Interviewer: The target is a phosphoesterase from Bacillota, with this sequence: MKILVLSDSHGNIDNMIRAVERESPRAIFHLGDCWGDGQRLHERFPEIPFEQVPGNCDFLSREAAERLVCLEDKRILLCHGHTYGVKQSLIAAGYAAEEQNLDVFLFGHTHRPLVDMRGKTLFLNPGSIGDYAHSFYGVLTISGGRADARTVPLE

The starting design is a 76-residue minibinder: VSARQLQAEQYREIFKQLIGEGELEDYEDIFEEYTDEIEDAFDDFGQAVMSGKFKTEEEMKEAARALFESLKRRAQ

Co-folded model of the target and the binder:
């Protein structure tokens, strides 16, 4: 199962559409900044399963700040990352991943693509899809009892 | 247009929802000259809101006004 992971779109719907068309994903996860961008993307591709969380630029949102998704026995946490202080370190995120027995930790906020194994948990930050000069997206693959991730520059 | 400038516009819109366009007019420079310091202050404010620090909408509005006054003074 191929999942497109997007974050920090900041109004750039066209870049997200390009990423969807390029990857032809089975599902889309949008990690915030901003919630409205994810809604507009889902309206464009209503047939593709979609999950989203609010970012820090959505601070008036009543939506849950994080969401646990289970796919093929993998426990995947979606968050924007600001609630875990990810700009400073991944220490709190690492503790949360161990406590919740996570297989995948998805976060954004830093605008910096990252793929890293910390303990048994795969950490993926897709970077920012919104930047015109240096935009990125993530691809999460769940198959054969494994989770694999890569970050991809849009240009 | 950079992701930072787009973020500044998104913050502008959400603060307009919170304290109103009329009050926000006095602080347009903050969004036009969007620095790392201003971004960090807005990020901290957003986290305080989402963590439930403010018990009422009026407390939240007053904290936002204080934030903007503080940022305005530091720009001088």
């Amino acid at each position: 199962m191929k999942i497109l992971v997007l974050s920090d779109s900041h109004g750039n719907i066209d870049n997200m559409i390009r990423a969807v068309e390029r990857e032809s994903p089975r599902a889309i996860f949008h990690l915030g900044d901003c919630w409205g961008d994810g809604q507009r993307l889902h309206e464009r591709f209503p047939e593709i399963p979609f999950e989203q969380v609010p970012g820090n630029c959505d601070f008036l949102s009543r939506e849950a700040a994080e969401r646990l998704v289970c796919l093929e026995d993998k426990r995947i946490l979606l968050c924007h990352g600001h609630t875990y202080g990810v700009k400073q370190s991944l220490i709190a995120a690492g503790y949360a991943a161990e406590e919740q027995n996570l297989d995948v930790f998805l976060f954004g906020h830093t605008h910096r693509p990252l793929v890293d194994m910390r303990g048994k948990t795969l950490f993926l930050n897709p970077g920012s899809i919104g930047d015109y000069a240096h935009s990125f997206y993530g691809v999460l693959t769940i198959s054969g009892g494994r989770a694999d991730a890569r970050t991809v520059p849009l240009e | 247009v950079s992701a930072r400038q787009l973020q500044a516009e998104q913050y502008r819109e959400i603060f307009k929802q919170l304290i109103g366009e009329g009050e926000l007019e006095d602080y347009e420079d903050i969004f036009e000259e969007y620095t790392d310091e201003i971004e960090d202050a807005f990020d901290d404010f957003g986290q305080a809101v989402m963590s439930g620090k403010f018990k009422t909408e009026e407390e939240m509005k007053e904290a936002a006004r204080a934030l903007f006054e503080s940022l305005k003074r530091r720009a001088q």

Designer: Every structure and every change in binding here is computed, not measured.

Interviewer: What happens in the first trial, with binder mutations I14F/F15I?

Designer: Predicted affinity falls sharply. In the binder's first helix, I14 rests against target D58, F59 and L60, and F15 also meets F59. The variant has no reliable bound structure. Both replacements are hydrophobic, which suggests that being greasy is not enough to fit this target loop.

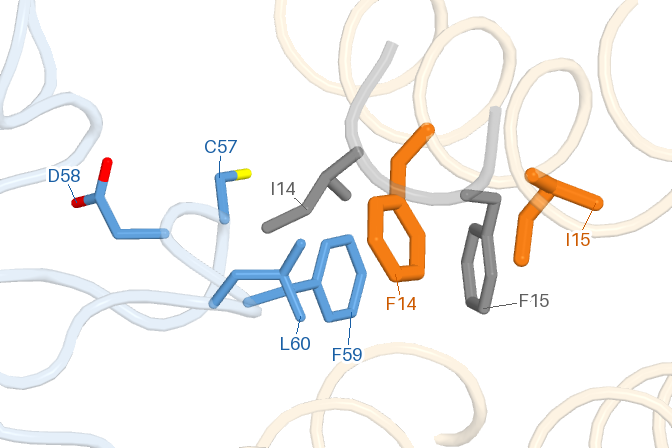
I14F/F15I near target C57, D58, F59 and L60, with old side chains gray, new ones orange and target residues blue. Dashes in these pictures mark polar contacts in a single prediction; the text counts only contacts that most of the models share.

Interviewer: What about Q17L/V49L?

Designer: It is predicted to bind far worse. Binder Q17 only grazes target L60, while V49, in helix 3, sits against target F59. A longer leucine might crowd that ring, but there is no dependable complex in which to check.

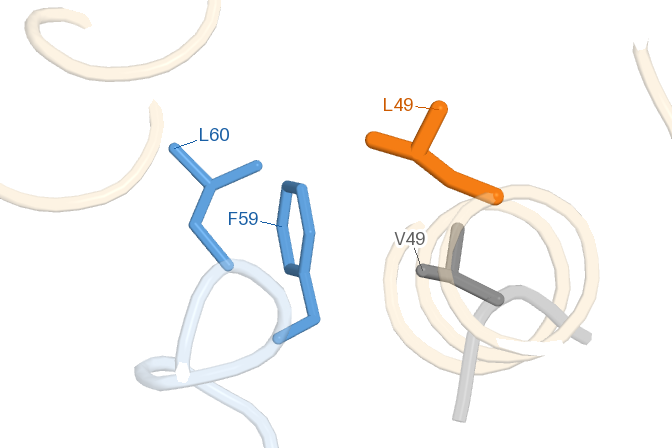
V49L with target F59 and L60.

Interviewer: And A3L/Q7L?

Designer: Predicted affinity is about the same, so the starting design remains the current lead. Early in helix 1, position 3 trades target D131 for H10 and H111, while position 7 keeps target H10 but loses C57. The gains and losses may offset each other.

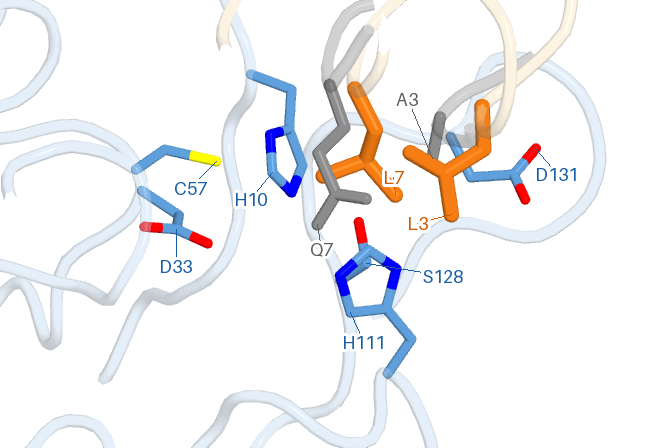
A3L/Q7L with target H10, C57, H111 and D131.

Interviewer: How does F15Y/F45A fare?

Designer: There is a large drop in predicted affinity. The original phenylalanines contact target F59 from helices 1 and 3, and the variant cannot be placed with confidence. Alanine removes one ring and tyrosine adds a hydroxyl to the other, so either could disturb the hydrophobic packing.

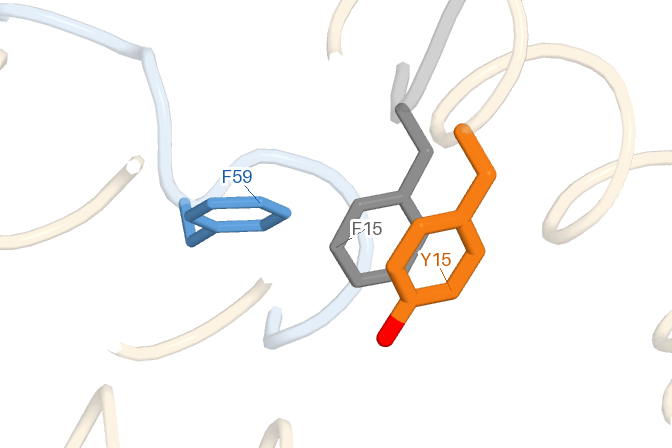
F15Y beside target F59.

Interviewer: What does L6R/F15M do?

Designer: It leaves predicted affinity essentially unchanged and is not kept. Binder R6 retains leucine's contact with target H10 and adds a hydrogen bond to the backbone of target G130, for no net gain. Binder M15 still meets target F59, so a flexible hydrophobic side chain seems able to replace that ring.

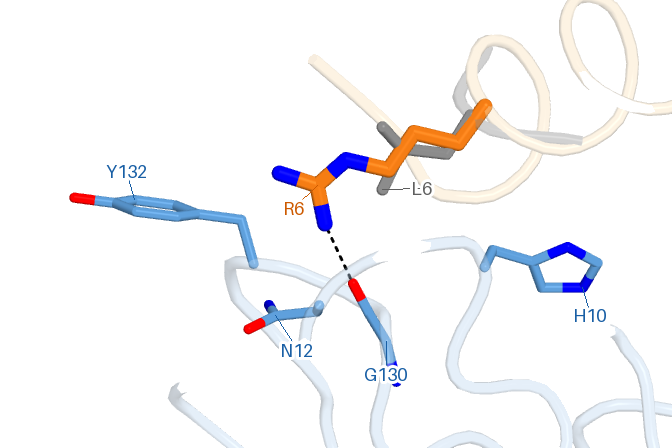
L6R with target H10, N12, G130 and Y132.

Interviewer: And A3Q/I14L?

Designer: That variant is predicted to bind worse. Binder A3 normally touches target D131, and I14 lies along target D58 to L60. Leucine branches differently from isoleucine and may fit less well, but the new contacts are too uncertain to explain the loss.

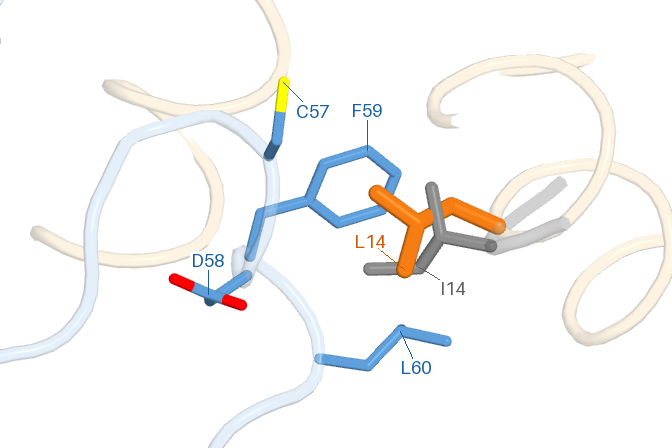
I14L with target C57, D58, F59 and L60.

Interviewer: What comes of E39D/F45L?

Designer: Predicted affinity falls steeply, and no credible binding arrangement emerges. In helix 3 of the current lead, E39 forms a salt bridge with target K87 and F45 contacts target F59. Both replacements are smaller and might fall short of those partners.

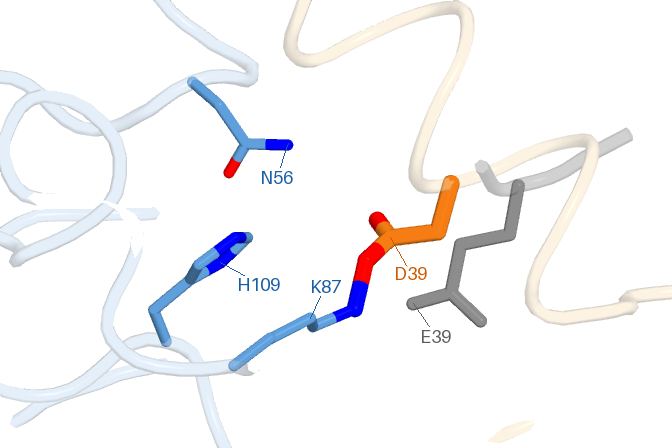
E39D with target N56, K87 and H109.

Interviewer: How about V1H/G46R?

Designer: It is predicted to bind much worse. Binder V1, at the chain's tip, leans on target Y132, and G46, in helix 3, just brushes target F59. Arginine may not fit where glycine sits, although the variant's placement is unresolved and V1H could contribute.

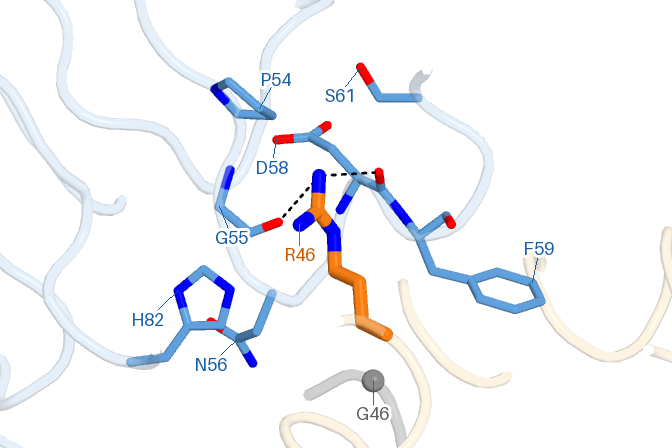
G46R with target G55, N56, F59 and H82.

Interviewer: And E39D/G46M?

Designer: Predicted affinity drops a long way, again without a trustworthy complex. Aspartate could weaken the salt bridge to target K87, and methionine could crowd target F59. This pair cannot separate those explanations.

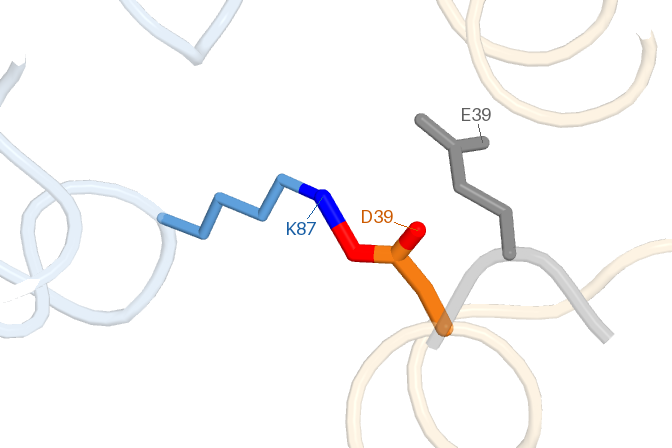
E39D beside target K87.

Interviewer: What happens with I14E/Q47S?

Designer: Predicted affinity rises, and this becomes the current lead. Binder E14 keeps the contacts with target D58, F59 and L60, adds C57, and hydrogen bonds to the backbone of F59 and L60. A carboxylate can accept bonds from backbone NH groups, which isoleucine cannot, so it plausibly suits this loop. In helix 3, S47 keeps a faint contact with target H82 and loses one with T83. Neither mutation is tested alone.

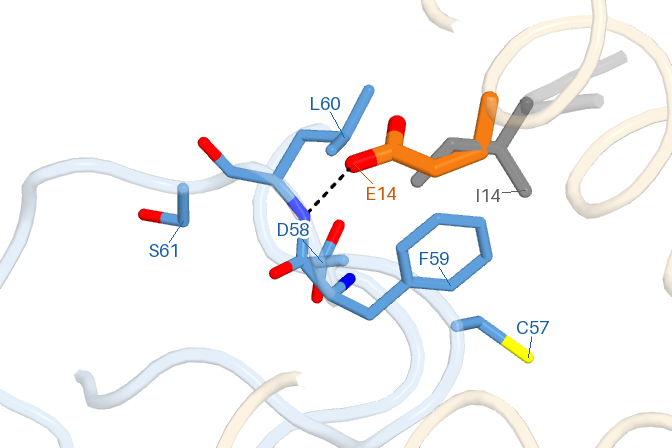
I14E with target C57, D58, F59, L60 and S61.

Interviewer: On that background, what does Q10R/F54Y do?

Designer: Predicted affinity holds about level, so neither mutation is carried forward. In helix 1, Q10 hydrogen bonds to target H10 and touches C34. Arginine gives up H10 and lies against target C34 and C57, perhaps an even trade. Binder position 54, in a loop, makes no lasting target contact either way.

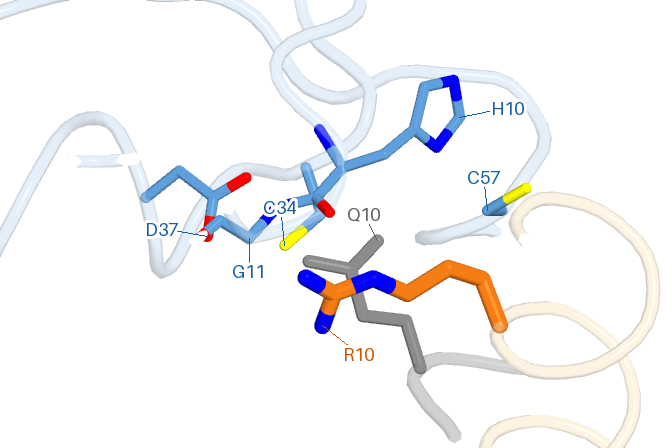
Q10R with target H10, C34 and C57.

Interviewer: And S47E/M50L?

Designer: It is predicted to bind worse. In helix 3, E47 only skims target N56, K87 and H109, with no salt bridge. L50 keeps target F59 and H82 but swaps P54 for N56. Elsewhere, binder Q10 loses its hydrogen bond and packing with target H10, so the binder may sit a little differently.

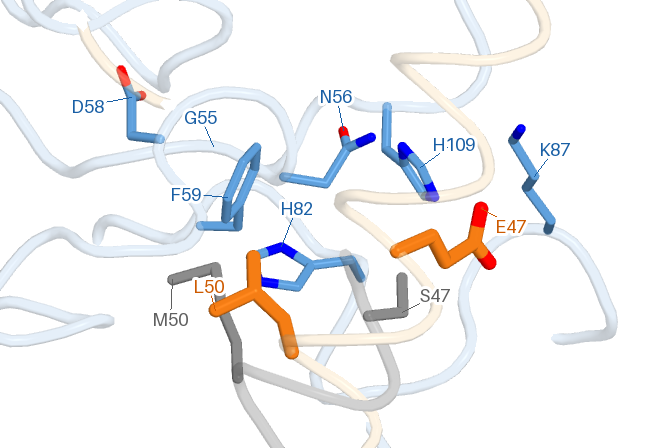
S47E/M50L with target N56, F59, H82, K87 and H109.

Interviewer: What about V1S/F45P?

Designer: The predicted loss of affinity is large, and the bound arrangement is uncertain. In the current lead, V1 hardly reaches target Y132, whereas F45 presses on target F59. Proline removes that ring and lacks the backbone NH used in helical hydrogen bonds, so it might also distort helix 3.

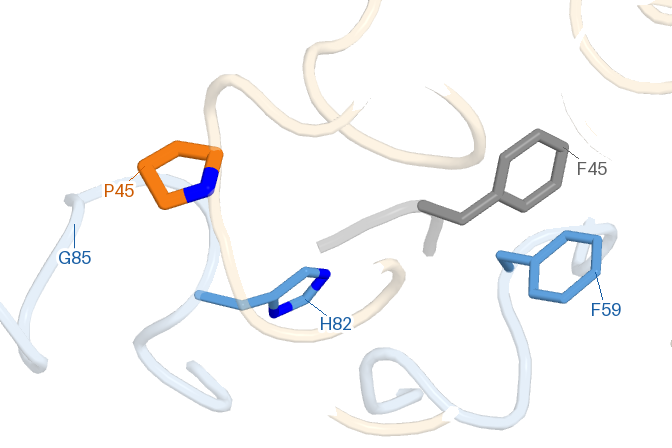
F45P, laid onto the earlier design's pose, with target F59, H82 and G85.

Interviewer: How does Q10R/G46I turn out?

Designer: It is predicted to bind far worse, with no reliable placement. Binder Q10 normally bonds to target H10, and G46 lightly touches target N56 and F59. Q10R is tolerated alongside F54Y, so the bulky, branched isoleucine is the likelier problem.

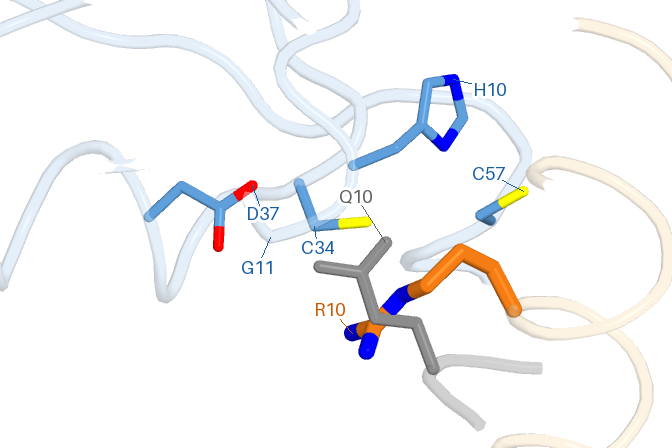
Q10R with target H10, G11, C34, D37 and C57.

Interviewer: And L6Y/G46R?

Designer: Predicted affinity falls heavily. Tyrosine replaces a leucine that contacts target H10, and arginine adds bulk beside target N56 and F59. No convincing structure results, as with every large residue tried at binder position 46, which suggests that space there is tight.

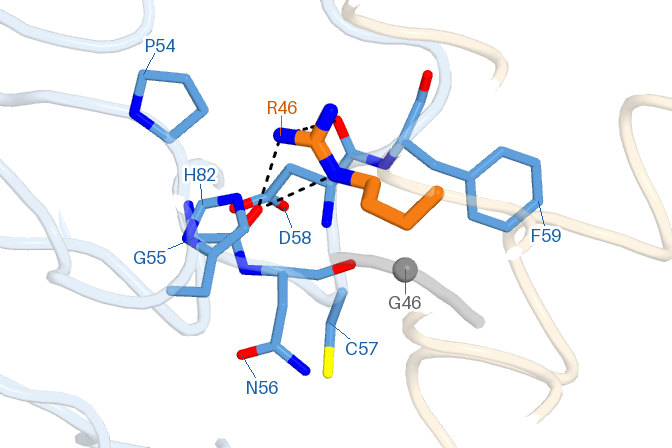
G46R with target P54, N56, F59 and H82.

Interviewer: What does G46S/M60K do?

Designer: Predicted affinity rises sharply, and both mutations enter the current lead. Where glycine made only glancing contact, binder S46 nestles against target N56 and F59 and hydrogen bonds to the N56 backbone and to target H82. Serine seems small enough to fit while offering a hydroxyl to these polar partners. Binder D43 also gains a hydrogen bond to target H109. In helix 4, K60 loses methionine's faint contact with target L60. The contacts point to serine, though the pair does not isolate it.

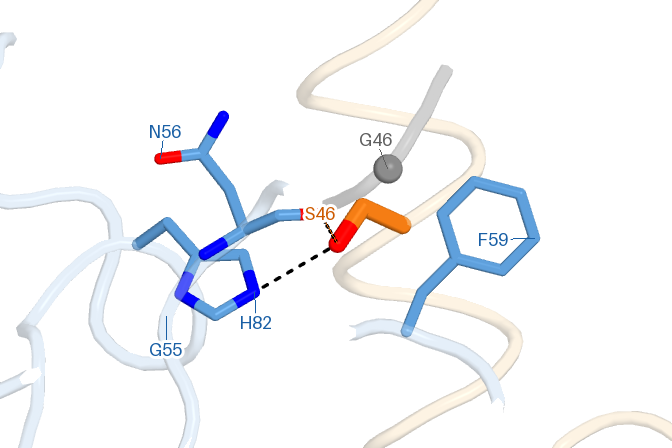
G46S with target G55, N56, F59 and H82.

Interviewer: From there, how does F15L/D43S fare?

Designer: It is predicted to bind much worse. Binder D43, in helix 3, hydrogen bonds to target N56 and H109 and forms a salt bridge with K87. Shorter, uncharged serine keeps only the H109 bond. Binder L15 still meets target F59, but E14 loses its bond to that residue's backbone. The thinner polar network is a plausible cause.

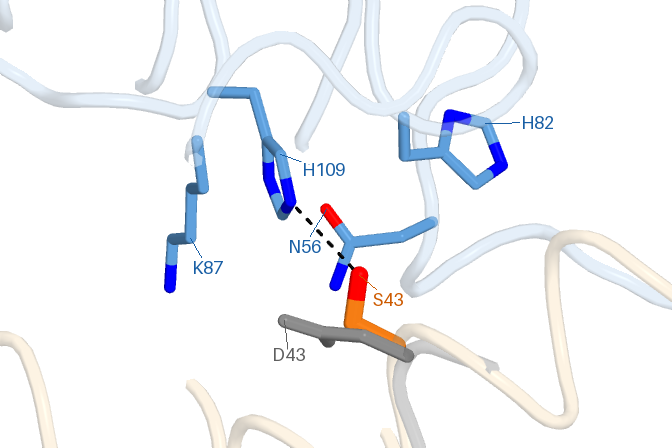
D43S with target N56, H82, K87 and H109.

Interviewer: What about E14L/F15I?

Designer: Predicted affinity drops steeply. Binder L14 still lies against target C57, F59 and L60, but loses D58 and the backbone hydrogen bonds, and I15 scarcely reaches F59. Binder Q17 takes over from L18 against target L60, and S46 loses its bond to target H82. Hydrophobic contact apparently cannot make up for these losses.

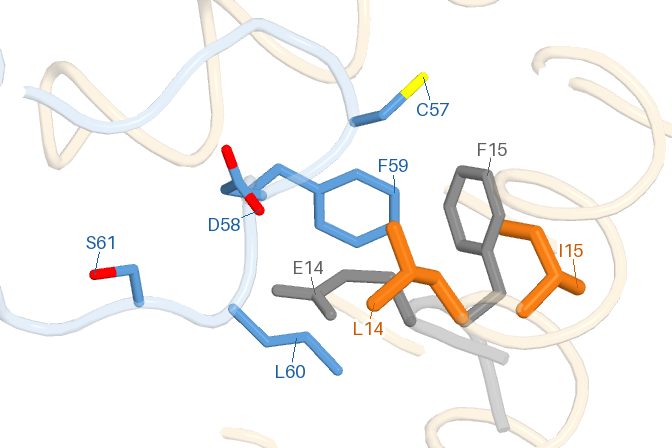
E14L/F15I with target C57, D58, F59 and L60.

Interviewer: And F15R/S46D?

Designer: That variant is predicted to bind far worse and gives no dependable complex. Arginine replaces a ring lying against target F59, and aspartate replaces the serine bonded to target N56 and H82. Burying a charge at either site could be costly.

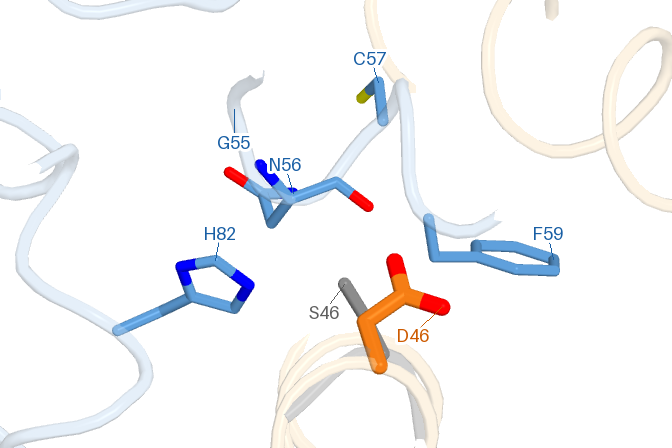
S46D, laid onto the earlier design's pose, with target N56, F59 and H82.

Interviewer: Which design comes out best overall?

Designer: The one carrying I14E/G46S/Q47S/M60K, which has a confidently modelled interface and is predicted to bind far better than the start: VSARQLQAEQYREEFKQLIGEGELEDYEDIFEEYTDEIEDAFDDFSSAVMSGKFKTEEEKKEAARALFESLKRRAQ

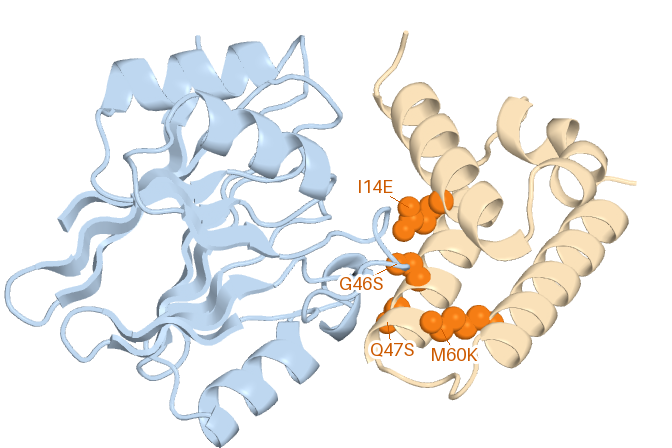
The whole final complex, with the target pale blue, the binder pale orange and side chains that differ from the start as orange spheres.

Interviewer: So what does this target want from a binder?

Designer: The predictions favor a hydrophobic cradle around target F59, built from binder Y11 and F15 in helix 1 and F45, V49 and M50 in helix 3, with L18 against target L60. They also favor polar groups that engage the backbone of the same loop: glutamate at binder position 14 for target F59 and L60, and serine at 46 for target N56, with a further bond to H82. Binder Y11 and D43 hydrogen bond to target N56, D43 also reaches H109, and the acidic E39 and D43 pair with target K87.

The predictions disfavor bulky or charged residues at 46, hydrophobic residues in place of glutamate at 14, and losing the ring at 45, the charge at 43 or the reach at 39. Methionine appears tolerated at 15, and positions 3, 6, 7 and 10 accept some changes without gain. Because the mutations all come in pairs, each preference at a single position remains an inference.